The target is a MoaD/ThiS family protein from Bacteroidota, and the sequence used may represent one domain of it. The site spans several strands and their neighbouring loops, together with the C-terminal tail. The binder is a 119-residue nanobody (VHH), numbered sequentially along its chain rather than by an antibody scheme. All structures and binding outcomes described here come from computation, not measurement.

Target sequence: MTITVLMFGRIAELTGAQRQTLHDIPDTNRLQQHVTQMYPDMANLTYSIAVNTVMIRENTALTDGDTIALMPPFSGG

Starting nanobody: EVQLVESGGGVVQPGGSLRLSCAASGSTFGIFAMAWYRQAPGKQRELVALILSSGYTYSADSVKGRFTISRVNAKDTVYLQMNSLRPEDTALYYCYMVLKRGRELFDYWGQGTLVTVSS

Predicted complex (target, then binder):
């Protein structure tokens, strides 16, 4: 089970990548945990998540081939 | 292959307006996201505005209320309407596009269009 994570703006600066392929991440809560483990500075950054272009506000299940966008929030800090 | 061509840059006085256009040519099936970035001399490239193919839009705090990203549904063209321009908006503005085709993602950058805000 493979997903692709797109990173925009400040997020791409922190991670050093515009995108990342991840494996076996079952939902967006686990995605956020994984991203923070790989890039600890992300714990201090507020961001929004879209799954297949749809903004989500709650934990959302992920399936093979999903594309997730990590984006800056409505207002910067 | 996709090519992005920006236009609409130029010299304008503070308080003025410009409308940037980004036209995509080639096979543009599967647009996921389109964005405008800018880079001022001596600074890092920064995200200015973003539109997802779902219609969700984002604008950076530094331009919120002044710049608006939009997309024409019948064309693969994205616009950046820039109002109340300030000297600090002076930069090279780049169009960015992400396509999704099945499981594959493709990203493209334009060459940039220069915006100069000066009296």
């Amino acid at each position: 089970m493979t997903i692709t994570v797109l990173m925009f703006g400040r997020i791409a600066e922190l991670t050093g990548a515009q995108r990342q392929t991840l494996h076996d991440i079952p939902d967006t809560n686990r995605l956020q945990q994984h991203v923070t483990q790989m890039y600890p500075d992300m714990a201090n950054l507020t961001y929004s998540i879209a799954v297949n272009t749809v903004m989500i506000r709650e934990n959302t299940a992920l399936t093979d081939g999903d594309t997730i966008a990590l984006m800056p929030p409505f207002s910067g800090g | 292959e996709v090519q992005l061509v920006e236009s609409g840059g130029g010299v304008v006085q503070p308080g003025g307006s410009l409308r940037l256009s980004c036209a995509a040519s080639g096979s543009t099936f599967g647009i996921f996201a389109m964005a405008w970035y800018r880079q001022a001399p001596g600074k890092q490239r920064e995200l200015v505005a973003l539109i997802l193919s779902s219609g969700y839009t984002y604008s950076a705090d530094s331009v919120k209320g002044r710049f608006t990203i939009s997309r024409v549904n019948a064309k693969d063209t994205v616009y950046l309407q820039m109002n109340s321009l300030r000297p600090e908006d002076t930069a090279l503005y780049y169009c960015y596009m992400v396509l999704k085709r099945g499981r594959e993602l493709f990203d493209y950058w334009g060459q940039g269009t220069l915006v100069t805000v000066s009296s």

In the starting model, the binder's CDR2 lies against target T53, M55 and M71, its CDR3 against target L6, R19 and T67, and part of its framework against target F8 and G9. Every change is on the binder, and each mutant is built from and compared with the current lead, initially the starting design.

The L105F mutant is predicted to bind the target more tightly than the starting design. In CDR3, L105 packs against target T4, L6 and T67 and forms a backbone hydrogen bond with target R19. Phenylalanine keeps the packing and extends it to R19, although the hydrogen bond is no longer seen. The broader ring probably covers these strands more fully. This mutant becomes the current lead.

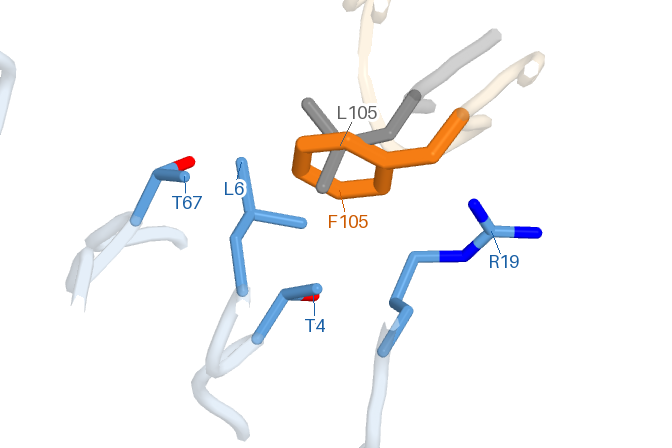
L105F beside target T4, L6, R19 and T67, with the old side chain in gray, the new one in orange and target residues in blue. These views use one predicted model apiece and draw its polar contacts as dashes; the text goes by what most predictions agree on, which may be fewer bonds.

With Y96Q, predicted binding goes down. Y96, at the base of CDR3, rests on target F8, whereas glutamine only grazes F8 and Q18; binder V98 also loses its packing on target L6. A flexible amide seems a poor substitute for an aromatic ring here, and Y96 stays.

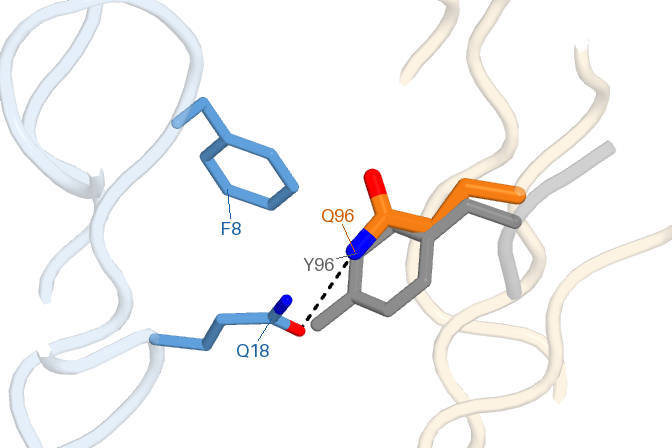
Y96Q with target F8 and Q18.

The effect of Y56D is to reduce predicted binding. The CDR2 tyrosine lies across target M55, M71 and F74, while aspartate makes only faint contact with T53 and M55. A short, charged side chain is probably ill suited to this nonpolar patch, and the change is dropped.

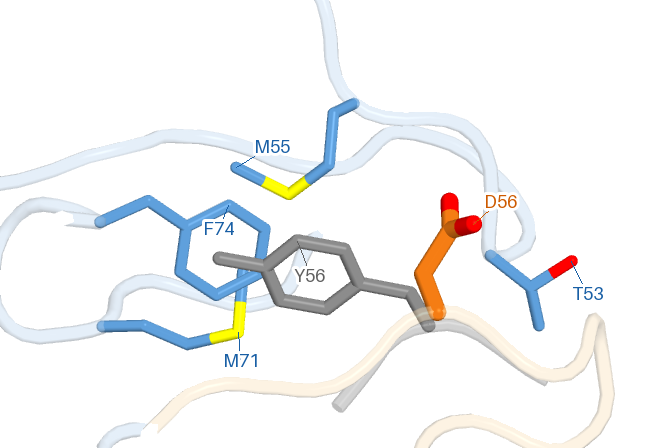
Y56D with target T53, M55, M71 and F74.

Following S54A, the modelled complex is less stable. Alanine still packs against target T53 but lacks the hydroxyl through which S54, in CDR2, bonds to the T53 backbone. Losing that hydrogen bond is the likely cost, so serine is retained.

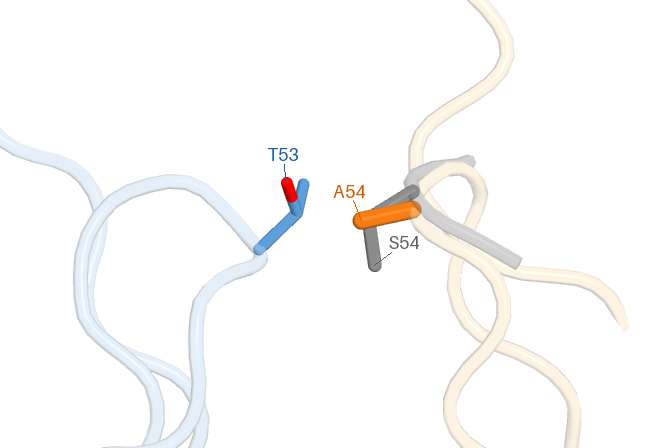
S54A with target T53.

Together, F32L and Y56D are estimated to diminish binding. F32, in CDR1, packs on target L6, N52, T53 and T67, a surface that leucine scarcely reaches. D56 again gives up target M55, M71 and F74, although binder Y58 moves onto them from target P72. Because Y56D is unfavorable alone, the loss cannot be assigned to F32L. Neither is kept.

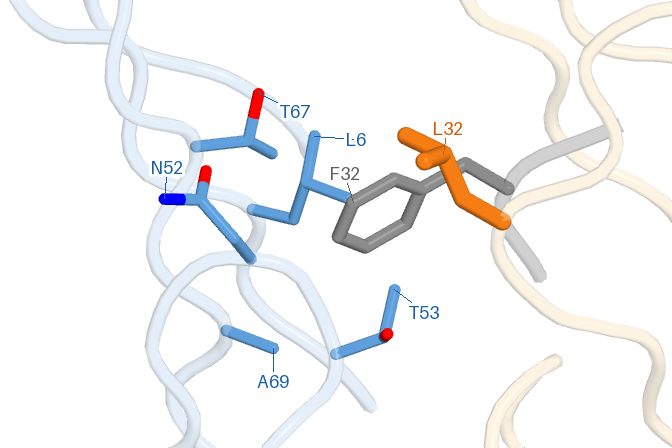
F32L with target L6, N52, T53, T67 and A69.

The mutant carrying Y56E and V98D is predicted to bind far less tightly than the current lead. E56 keeps only target M55 from the tyrosine's patch. In CDR3, D98 forms a salt bridge with target R19 and still meets L6, but loses the valine's contact with F8. Stripping water from carboxylates beside nonpolar residues plausibly costs more than the salt bridge returns. The pair is discarded.

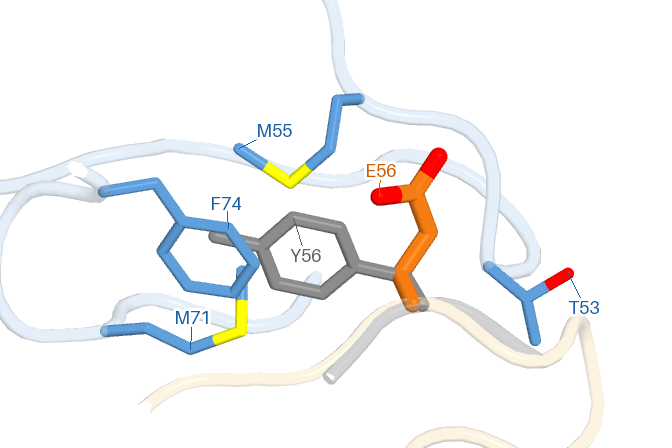
Y56E with target T53, M55, M71 and F74.

For S54L, Y56F and Y58F combined, computed binding is down. L54 touches target T53 without the serine's hydrogen bond, F56 holds target M55 and F74 but not M71, and F58 sits on target P72 as the tyrosine does. The result resembles that of S54A, though the changes cannot be separated, and the current lead stands.

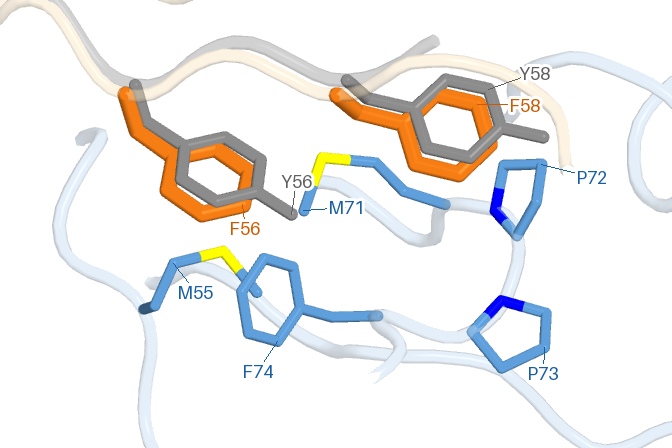
Y56F and Y58F with target M55, M71, P72, P73 and F74.

Pairing F32L with K100Q leaves predicted binding about where it was. L32 retains only target L6 among the ring's partners. In CDR3, Q100 preserves the lysine's hydrogen bond to target T67 but not the one to the G65 backbone. The lost contacts appear dispensable in this setting, unless the two changes offset each other. Neither is adopted.

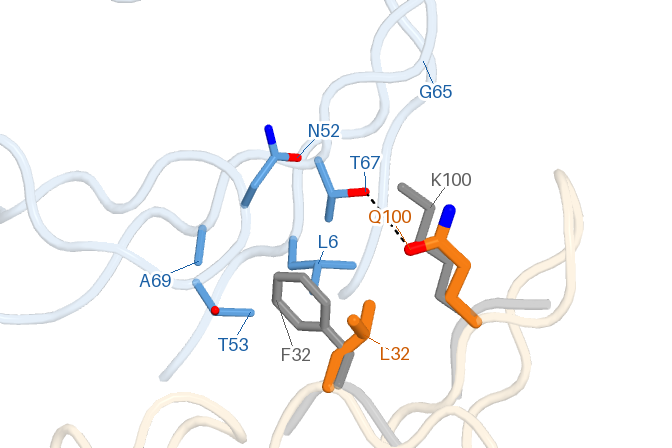
F32L and K100Q with target L6, N52, T53, G65, T67 and A69.

After Y58H, the modelled complex is about equally stable. Histidine packs against target P72 just as the CDR2 tyrosine does, suggesting that a smaller, more polar ring suffices for this contact. The current lead keeps Y58.

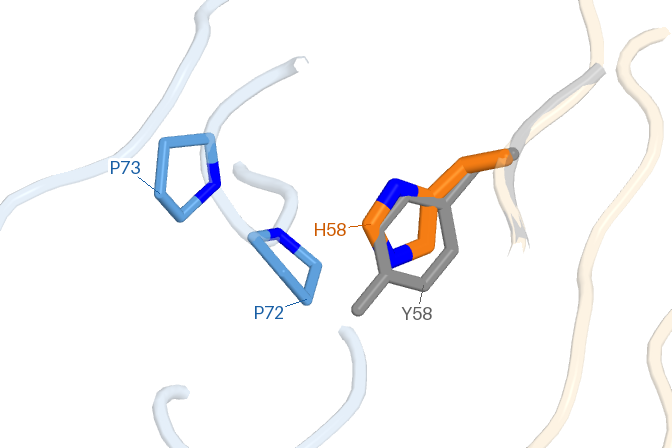
Y58H with target P72 and P73.

The combination of S54I, Y58W and V98P is estimated to diminish binding sharply. I54 cannot make the serine's hydrogen bond to target T53, W58 gains no partner beyond target P72, and P98 keeps target L6 but loses F8. Proline also removes a backbone NH and may distort the base of CDR3. New contacts from binder Y37 and W109 to target Q18 apparently do not compensate, and the mutant is set aside.

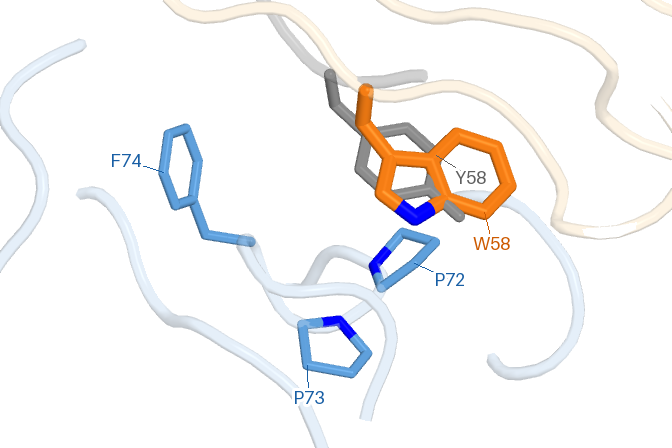
Y58W with target P72, P73 and F74.

The mutant with L52F and Y56Q is predicted to bind more tightly than the current lead. In CDR2, L52 touches target T53 and M71; phenylalanine keeps both and also reaches A50 and A69, whose small side chains leave room for a ring. Q56 trades the tyrosine's packing for a hydrogen bond to the target M55 backbone, while binder Y58 picks up target M71. Better filling and a neutral polar contact could each contribute. Both changes pass into the current lead.

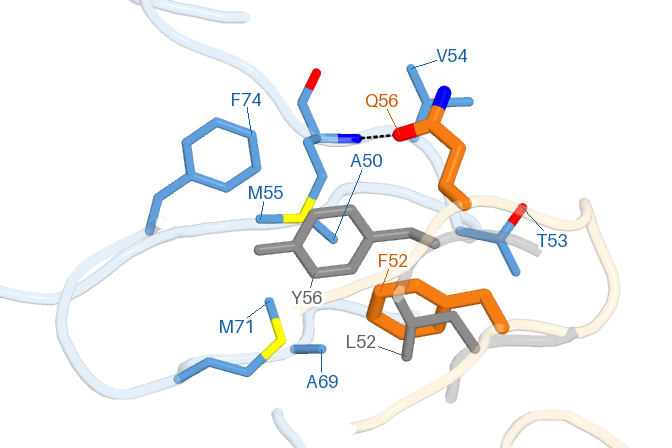
L52F and Y56Q with target A50, T53, V54, M55, A69, M71 and F74.

With F52Y, predicted binding falls steeply. Tyrosine remains against target T53 and A69 but loses A50 and M71, and binder S54 no longer bonds to the T53 backbone. The only chemical difference is a hydroxyl, which suggests a snug, nonpolar recess that cannot accommodate it. F52 stays.

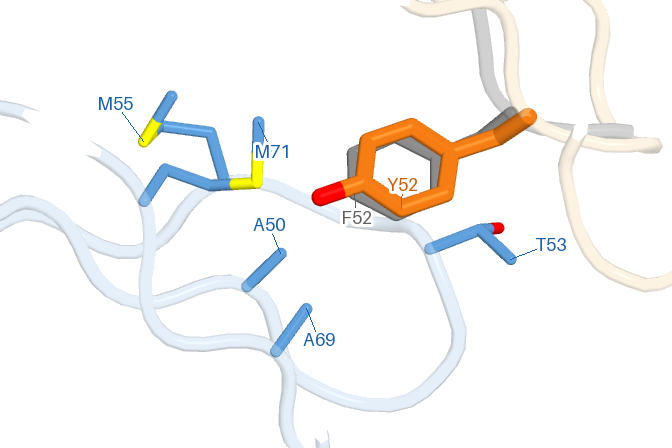
F52Y with target A50, T53, M55, A69 and M71.

The joint effect of F29S, T57G and Y58F is to boost predicted binding. Position 29, in CDR1, has no persistent target contact before or after, and position 57, in CDR2, only brushes the target's terminal glycines. Y58 lies on target M71, P72 and F74, whereas F58 lies on M55 and F74, with binder L47 taking up P72. The hydrogen bonds from binder S54 and Q56 disappear, so the contacts do not readily explain the gain. Glycine may let CDR2 settle differently, but no change is isolated. All three are carried forward.

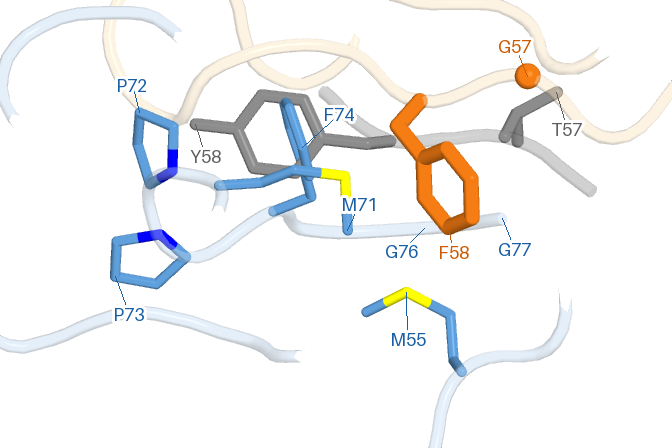
Y58F and T57G with target M55, M71, P72, P73, F74, G76 and G77.

Following F52L and F105L, the modelled complex is much less stable. L52 touches target M55 but abandons A50 and A69, and L105 loses its packing on target R19 while keeping the backbone hydrogen bond. Binder S54 regains its bond to target T53, yet this does not appear to make up for the missing rings. The current lead keeps both phenylalanines.

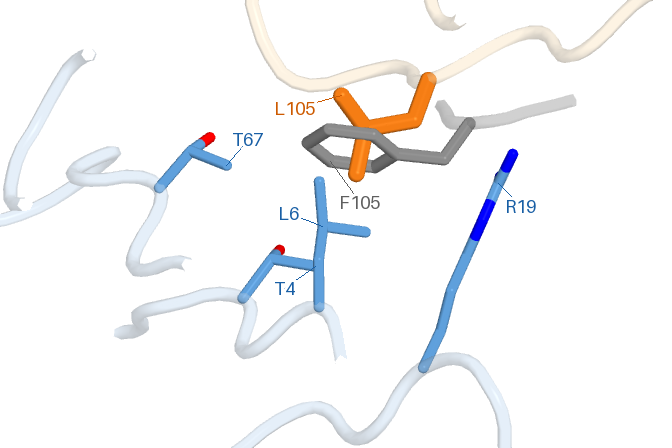
F105L with target T4, L6, R19 and T67.

Together, Q56D, G57T and F58L are estimated to weaken binding. D56, like the glutamine, only skims the target around T53 and M55, and T57 makes no lasting contact. L58 keeps target F74 but exchanges M55 for M71, which binder L50 no longer meets. An acid at 56 again accompanies a loss, although the other changes may share the cost. None is kept.

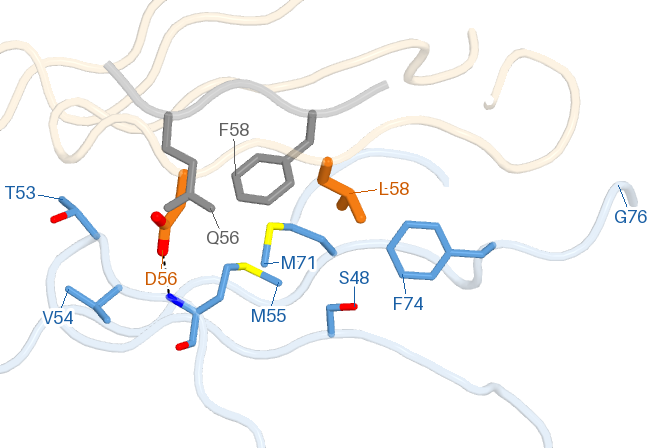
F58L and Q56D with target S48, T53, V54, M55, M71, F74 and G76.

The mutant bearing F32I, G57Y and F106Y is predicted to bind less tightly than the current lead. I32 holds target L6 but loses T53 and T67. Y57 gains packing and a backbone hydrogen bond with target G77, while position 106, in CDR3, loses a marginal contact with target R19. Since F32L thins the same contacts without evident cost when paired with K100Q, the cause is uncertain; pinning a probably mobile tail may offer little. The current lead is unchanged.

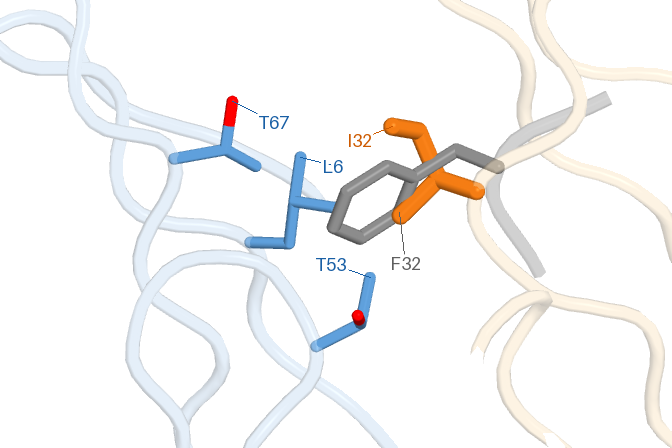
F32I with target L6, T53 and T67.

For V98L, computed binding is down. Valine packs against target L6 and F8, whereas the longer leucine only grazes them and R19. Framework Y37 also loses its packing and hydrogen bond with target G9. The fit seems to depend on valine's compact shape as well as its hydrophobicity, and V98 is retained.

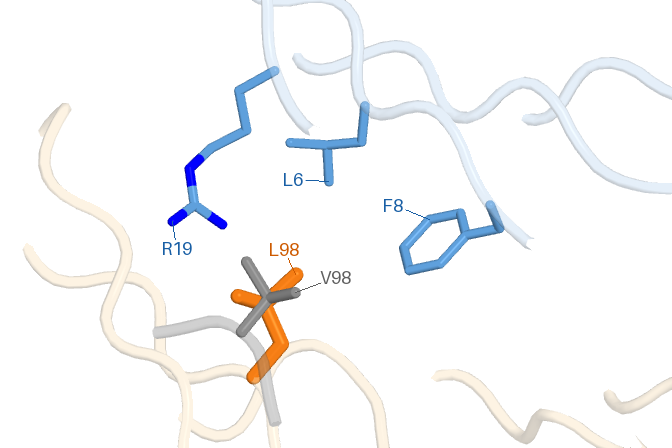
V98L with target L6, F8 and R19.

The best design overall is the mutant that introduces F29S, T57G and Y58F on top of L105F, L52F and Y56Q. It is predicted to bind far better than the starting nanobody, and its interface is modelled with confidence.

Final nanobody: EVQLVESGGGVVQPGGSLRLSCAASGSTSGIFAMAWYRQAPGKQRELVALIFSSGQGFSADSVKGRFTISRVNAKDTVYLQMNSLRPEDTALYYCYMVLKRGREFFDYWGQGTLVTVSS

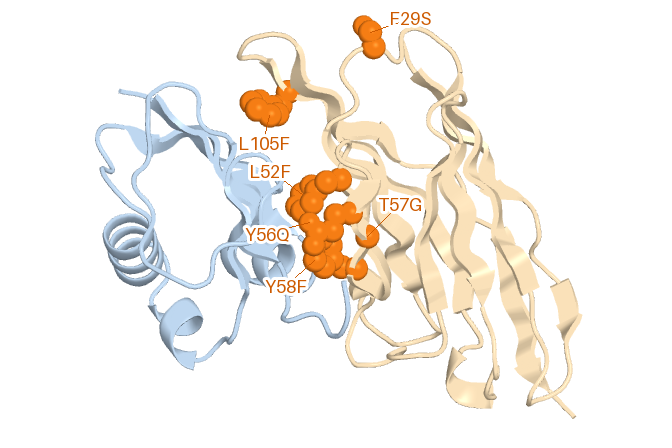
The whole final complex, with the target in pale blue, the binder in pale orange and the side chains that differ from the start as orange spheres.

For this target, the predictions favor closely fitted nonpolar side chains at the centre of the interface. These are phenylalanine at binder position 52, over target A50, T53, A69 and M71; phenylalanine at 105, over target T4, L6, R19 and T67; an aromatic ring at 96, against target F8; and a compact valine at 98, against target L6 and F8. Binder F58 covers target M55 and F74 and binder F32 covers target L6, T53 and T67, although both positions tolerate a substitution in an earlier lead.

Around this core, the best model keeps hydrogen bonds from binder Y37 to target G9 and from binder K100 to target T67, plus salt bridges from binder R103 to target D64 and from binder D107 to target R19. Of these, only position 100 is varied. Serine is preferred at 54, though its hydrogen bond comes and goes, and glutamine at 56 and glycine at 57 are supported only in combination with other changes.

The predictions disfavor a hydroxyl on the ring at 52, glutamine at 96, acids at 56 and a longer side chain at 98; aspartate and proline at 98 appear only in combinations that fare very poorly. An added salt bridge or hydrogen bond is not expected to help much if it comes at the expense of the nonpolar fit.